User: The target is the molybdopterin synthase catalytic subunit from Pseudomonadota.

Target sequence: MDIRVQEAAFDLGTEANGFVARQSRMGAVVTFTGIVRDLDDTDLQAMQIEHYPGMTQKALEKIAQEARDRWTLGDVLIIHRYGKLTPDEVIMMVATAARHRADAFQAAEFLMDFLKSRAPFWKKEVTEKGADWVAARDADEDALTRW

Starting minibinder: GEYDLKDVTVKRATFRDPFGRVITARRFDLDVDPELNIAVGTATARFSPDAPPIDVSVHLEYNRRTGELKAVATRGGMVYRAISVELA

In silico complex, binder last:
Amino acid sequence: MDIRVQEAAFDLGTEANGFVARQSRMGAVVTFTGIVRDLDDTDLQAMQIEHYPGMTQKALEKIAQEARDRWTLGDVLIIHRYGKLTPDEVIMMVATAARHRADAFQAAEFLMDFLKSRAPFWKKEVTEKGADWVAARDADEDALTRW
Amino acid sequence: GEYDLKDVTVKRATFRDPFGRVITARRFDLDVDPELNIAVGTATARFSPDAPPIDVSVHLEYNRRTGELKAVATRGGMVYRAISVELA
């Protein structure tokens, strides 16, 4: 498994191609990419993402291990950035590899649902009105009930 | 004091979010990962004694060198940092 929490940007194409190239006897790879997008009613200037050094990395390693075991994955890649990100920057990616596509899809969705709801990242949105922490969302918790 | 995470049982903890809201968590069900030196699991938390209970994920790490016990609770994309942890 390759689990990274980093400030530096990363190249989606290089990471995705490298992940696929490392697979043996896997019939499916699923990738997800999260990007910073503008808000519907206020221009987003930046998203500030904080993490808990050490603990956040270990939390991602733990959930990745759970996904690998539950869906018998060949491999998992998670890269998640922290720091100041502006609109259209890539925040993170997940890649899962499995023998069959259903496992790869379900594991990727499981990982994303937990990353959005339960991973220890603090998110603050900076707009022309100021900076506010991102509040808890019921929809993110509702998604977790599937697992 | 110094703790071995594999033998630690949390009785109660309080956590604070970036908005200053406090939750009190009980009924911890944590699994120790000795390779990662963390305990991970769930707890039941409340904003007040009369509030409905909520389920939270908990990540707990003990630093043997400093004696520091670090914990976070998470739910709905919100992260609560521990302000007190009471061990059984």

Model: Every structure and effect on binding here is a computational prediction, not a measurement.

User: Should I expect p.Pro18Asp/p.Asp55Pro to leave binding intact, or change it?

Model: Expect a large change for the worse. Binder Pro18 originally rests against target Trp133, and binder Asp55 forms a salt bridge with target Arg118. The mutant cannot be placed reliably. A charge beside an aromatic ring or a proline within a strand could be responsible.

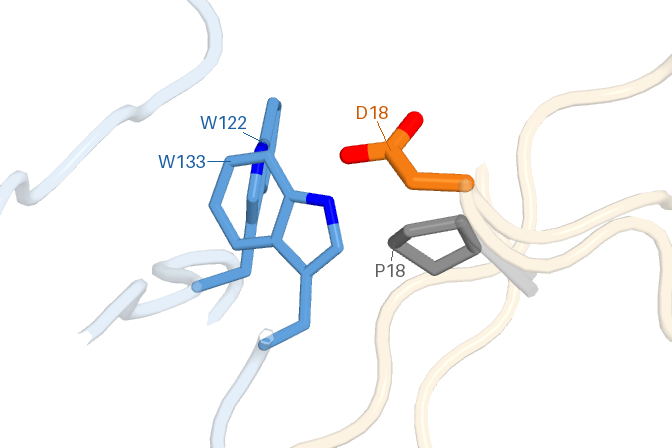
The p.Pro18Asp site near target Trp122 and Trp133, with the old side chain gray, the new one orange and target residues blue. Each close-up shows one of several predicted models, with close polar atoms joined by dashes; the description keeps to bonds found in a majority of the models.

User: Following p.Gly76Gln, how does the binder compare with the start?

Model: It is predicted to bind far worse. Binder Gly76 sits in a loop, its backbone hydrogen-bonding to target Ser117, Arg137 and Glu141. Glutamine yields no dependable pose, perhaps because this close approach leaves no room for a side chain.

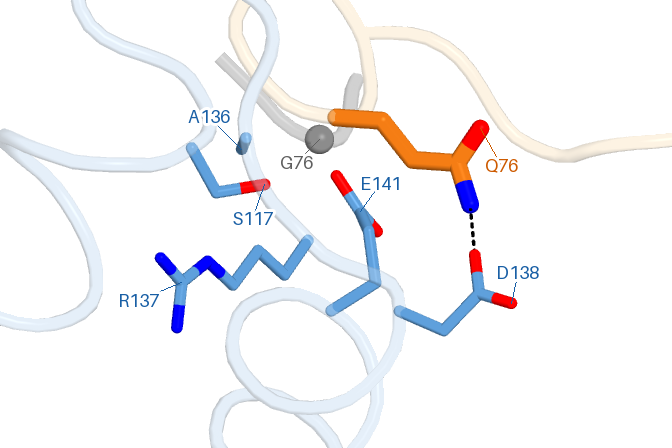
The p.Gly76Gln site with target Ser117, Arg137 and Glu141.

User: Would p.Arg75Gln bind better or worse?

Model: Worse, by prediction. Binder Arg75 lies near the like-charged target Arg118 but forms a salt bridge with target Glu141. The mutant's placement is uncertain; losing the bridge plausibly outweighs any relief from repulsion.

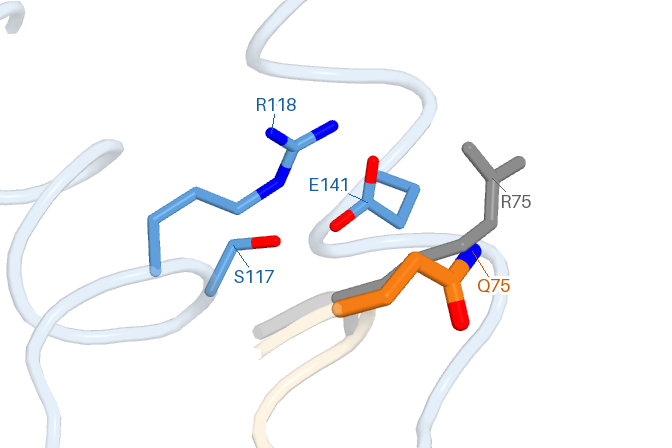
The p.Arg75Gln site with target Arg118 and Glu141.

User: What's the verdict on p.Leu36Asp/p.Lys70Gln?

Model: Favorable: stronger predicted binding, making this the working design. In a binder loop, Asp36 keeps leucine's contact with target Lys58 and adds a salt bridge. Binder position 70 shifts from target Tyr52 to Met55. Binder Val79 and Arg81 now engage that tyrosine, while binder Val72 loses target Trp122. The new charge pair may help, but neither mutation is tested alone.

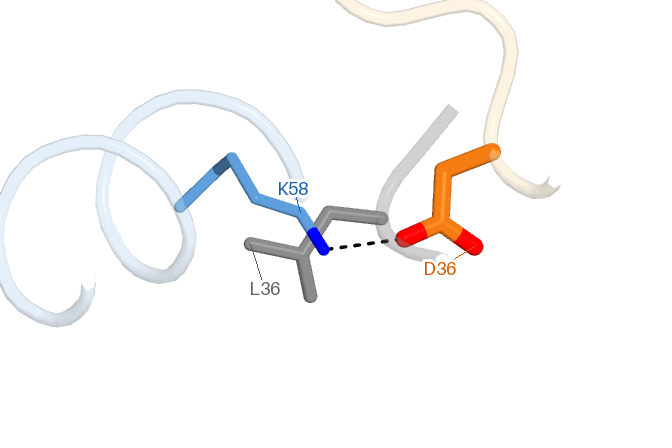
The p.Leu36Asp site with target Lys58, the old binder overlaid on the new pose.

User: Before I order p.Pro18Leu/p.Arg81Glu, does it hurt binding?

Model: No, it is modelled as essentially neutral, and is not kept. Binder Leu18 retains target Trp133 and also reaches Trp122. Binder Glu81 loses arginine's salt bridge to target Glu50 but still hydrogen-bonds to target Tyr52 and touches Trp122, which may explain the tolerance.

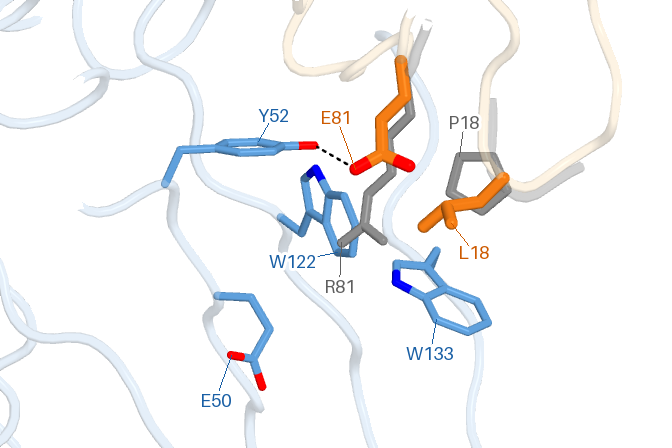
The p.Pro18Leu/p.Arg81Glu sites with target Glu50, Tyr52, Trp122 and Trp133.

User: Should I expect p.Val79Trp to change binding?

Model: Yes, the prediction is much worse. Binder Val79 nestles against target Tyr52, Pro120 and Trp122. Tryptophan gives no trustworthy arrangement and is probably too bulky for that hydrophobic patch.

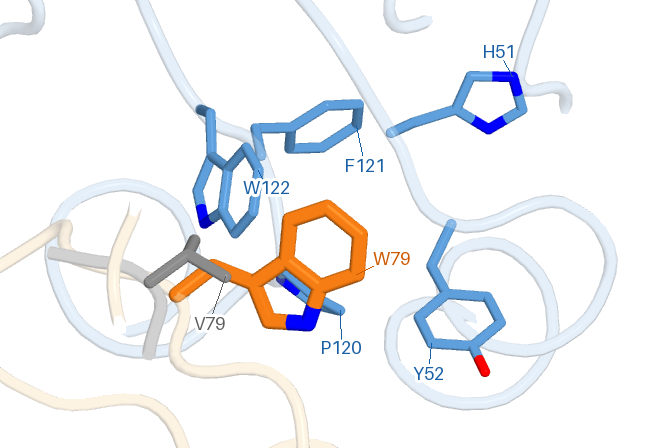
The p.Val79Trp site with target Tyr52, Pro120 and Trp122.

User: How does p.Arg75Leu compare with the working design?

Model: Its computed binding is far weaker, with no settled pose. Like glutamine, leucine cannot form the salt bridge to target Glu141, which again suggests that the positive charge matters.

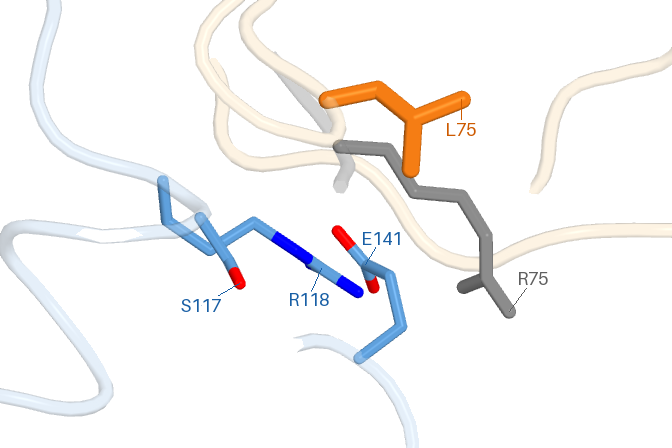
The p.Arg75Leu site with target Arg118 and Glu141.

User: Would the p.Glu61Gln mutant bind better or worse?

Model: Better, as modelled, and it becomes the working design. Binder residue 61 lies on a strand against target Met55 either way, so the contacts don't explain the gain. A neutral amide may suit that nonpolar neighbor better than a charge.

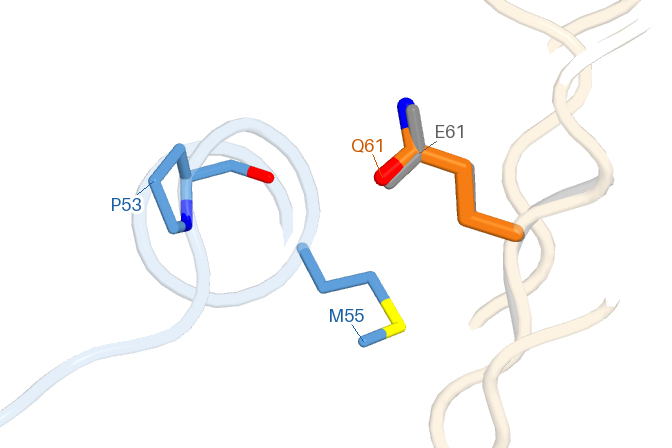
The p.Glu61Gln site with target Pro53 and Met55.

User: What's the verdict on p.Asp31Tyr/p.Val40Arg/p.Gly76Tyr?

Model: Unfavorable: much weaker predicted binding, with the new contacts unresolved. The binder gives up Asp31's salt bridge to target Lys62, puts a positive charge where Val40 meets target Lys58, Ala59 and Lys62, and again replaces Gly76. Any of these could contribute.

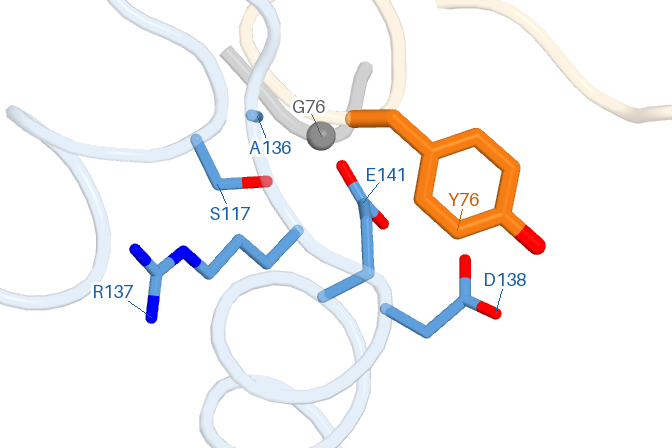
The p.Gly76Tyr site with target Ser117, Arg137 and Glu141.

User: Before I order p.His59Phe/p.Leu60Met/p.Tyr62Met, does it hurt binding?

Model: No, it is predicted to help, and all three mutations join the working design. Binder Phe59 keeps histidine's contacts with target Met55 and Pro120 and adds Ala59, plausibly a better match for this nonpolar surface. Before and after, binder residue 60 only grazes target Met55, and binder residue 62 makes no lasting contact. Their separate contributions are unknown.

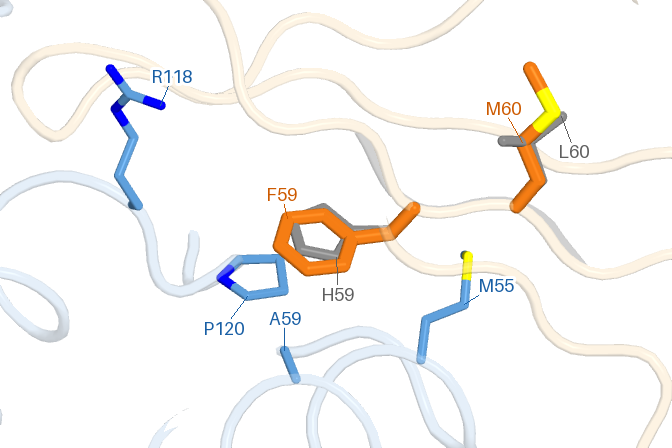
The p.His59Phe/p.Leu60Met sites with target Met55, Ala59 and Pro120.

User: Should p.Phe59Tyr leave binding intact, or change it?

Model: Expect it to stay intact. Binder Tyr59 preserves phenylalanine's packing and adds a hydrogen bond to the backbone of target Arg118, which may merely repay the cost of burying a hydroxyl. Phenylalanine stays.

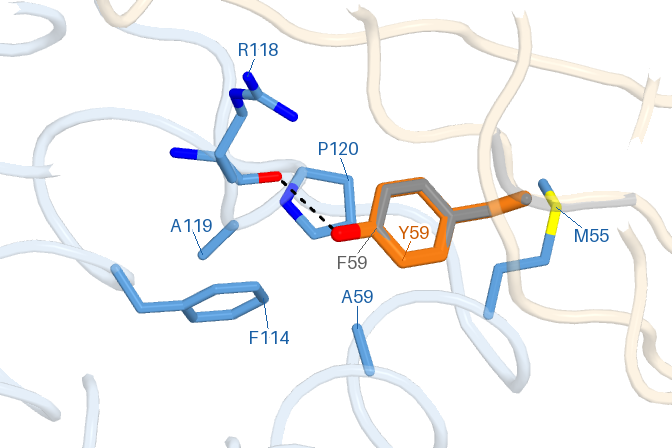
The p.Phe59Tyr site with target Met55, Ala59, Arg118 and Pro120.

User: Following p.Phe59Ile, how does the binder compare?

Model: It is predicted to bind comparably, so the working design stands. Binder Ile59 keeps target Met55 and Ala59 and trades Pro120 for Lys58. An aromatic ring appears optional here.

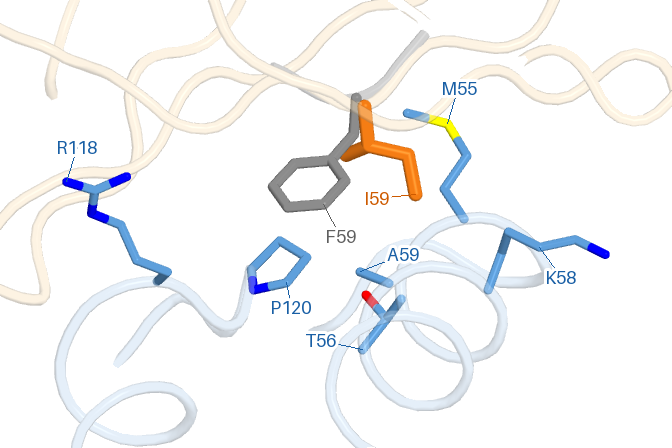
The p.Phe59Ile site with target Met55, Lys58, Ala59 and Pro120.

User: Would p.Met60Leu/p.Met78Gln bind better or worse?

Model: Neither; computed binding is about the same, and the pair is dropped. Binder Leu60 still just brushes target Met55. Binder Gln78 keeps target Ala136 but loses Ala135, while binder Asp31 gains packing against target Lys62. Neither binder methionine seems essential.

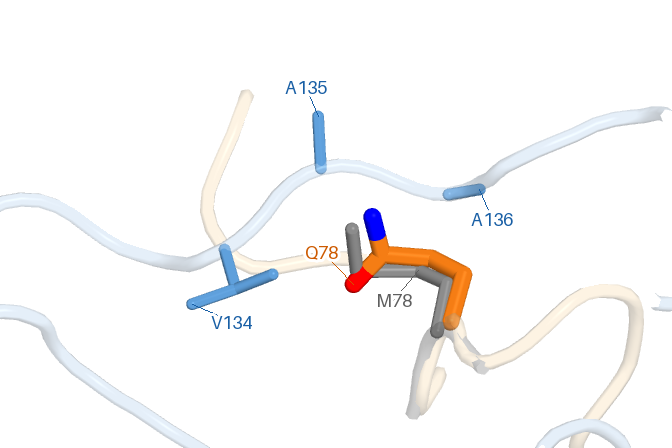
The p.Met78Gln site with target Ala135 and Ala136.

User: What's the verdict on p.Asp36Thr/p.Ser57Gln?

Model: Unfavorable: weaker predicted binding. Binder Thr36 hardly reaches target Lys58, losing the salt bridge. Binder Gln57 still touches target Arg118 but lacks serine's hydrogen bond. Either lost polar link could account for the decline.

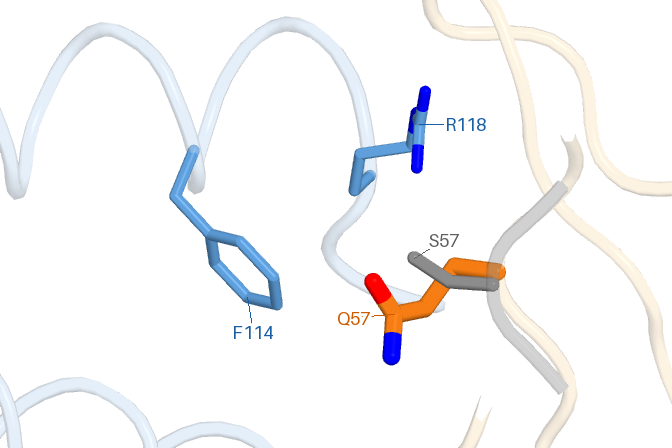
The p.Ser57Gln site with target Phe114 and Arg118.

User: Before I order p.Asp31Lys/p.Asp33His/p.Phe59Tyr, does it hurt binding?

Model: No, it is modelled as neutral, and is not carried forward. Binder positions 31 and 33 lose their salt bridges to target Lys62 and Lys58, respectively, though His33 still touches the latter. Binder Glu35 now pairs with target Lys58, possibly compensating, and binder Tyr59 again bonds to the backbone of target Arg118.

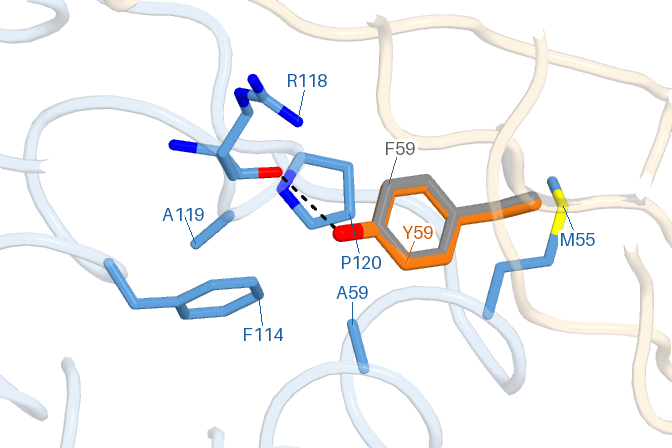
The p.Phe59Tyr site in this mutant, with target Met55, Arg118 and Pro120.

User: Should I expect p.Val40Glu/p.Ser57Trp to change binding?

Model: Yes, for the worse, by prediction. Binder Glu40 gives up valine's contact with target Lys58 and forms a salt bridge with target Lys62, but binder Asp31 loses its own. Binder Trp57 spreads over target Ala59, Lys62 and Arg118 without serine's hydrogen bond. The added contact apparently fails to offset those losses.

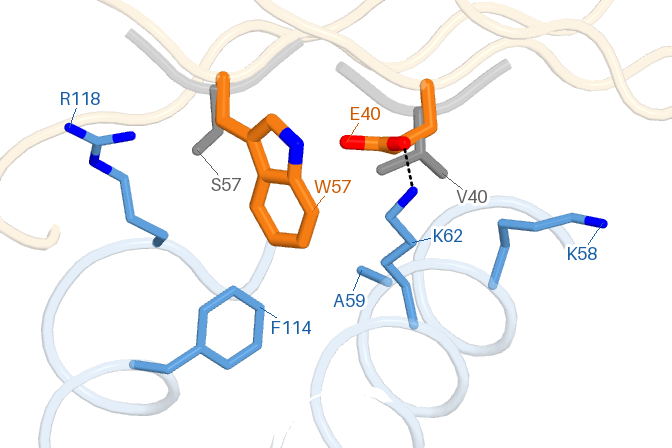
The p.Val40Glu/p.Ser57Trp sites with target Lys58, Ala59, Lys62 and Arg118.

User: How does p.Arg81Lys compare with the working design?

Model: Predicted binding is comparable, so arginine stays. Binder Lys81 retains target Trp122 and leans on target Tyr52 instead of hydrogen-bonding to it. As with glutamate, contact with these rings seems sufficient.

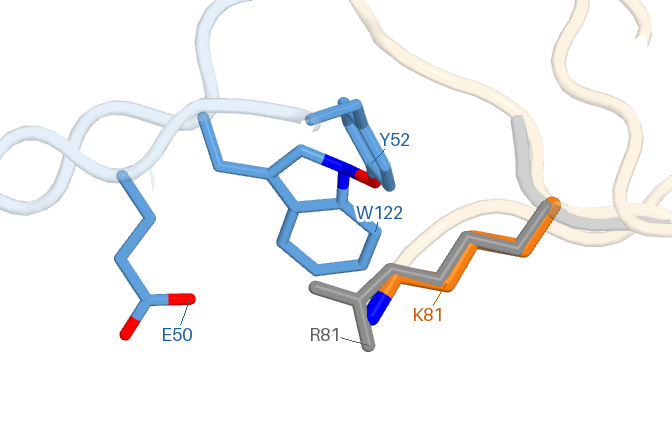
The p.Arg81Lys site with target Glu50, Tyr52 and Trp122.

User: Which design comes out best overall?

Model: The one carrying p.Leu36Asp/p.His59Phe/p.Leu60Met/p.Glu61Gln/p.Tyr62Met/p.Lys70Gln. It is predicted to bind far better than the start, with a confidently modelled interface.

Final sequence: GEYDLKDVTVKRATFRDPFGRVITARRFDLDVDPEDNIAVGTATARFSPDAPPIDVSVFMQMNRRTGELQAVATRGGMVYRAISVELA

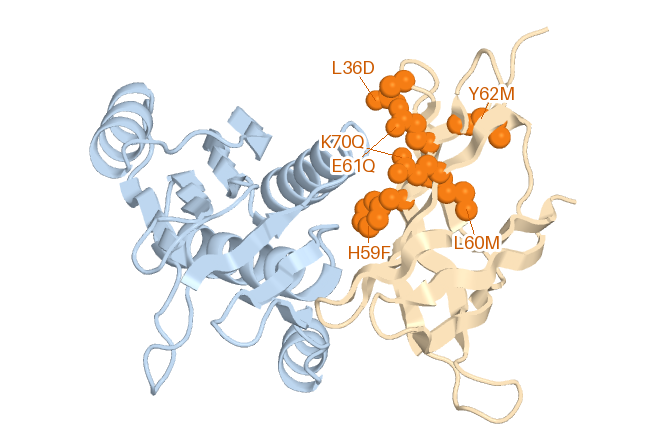
The final complex, with the target pale blue, the binder pale orange and the changed side chains as orange spheres.

User: What does this target want from a binder?

Model: The predictions favor keeping three binder features: Gly76 for close backbone bonding, positive Arg75 opposite target Glu141, and compact, hydrophobic Val79 against target Tyr52, Pro120 and Trp122. Near target Met55, they favor neutral glutamine over glutamate at binder position 61, and accept phenylalanine, tyrosine or isoleucine at 59.

Combined mutations also point, less firmly, to acidic binder Asp36 facing target Lys58, small Ser57 hydrogen-bonding to target Arg118, and an uncharged binder position 40. Binder positions 60, 78 and 81 look more forgiving. The changes to avoid, on these predictions, are added bulk at 76 or 79 and loss of the charge at 75.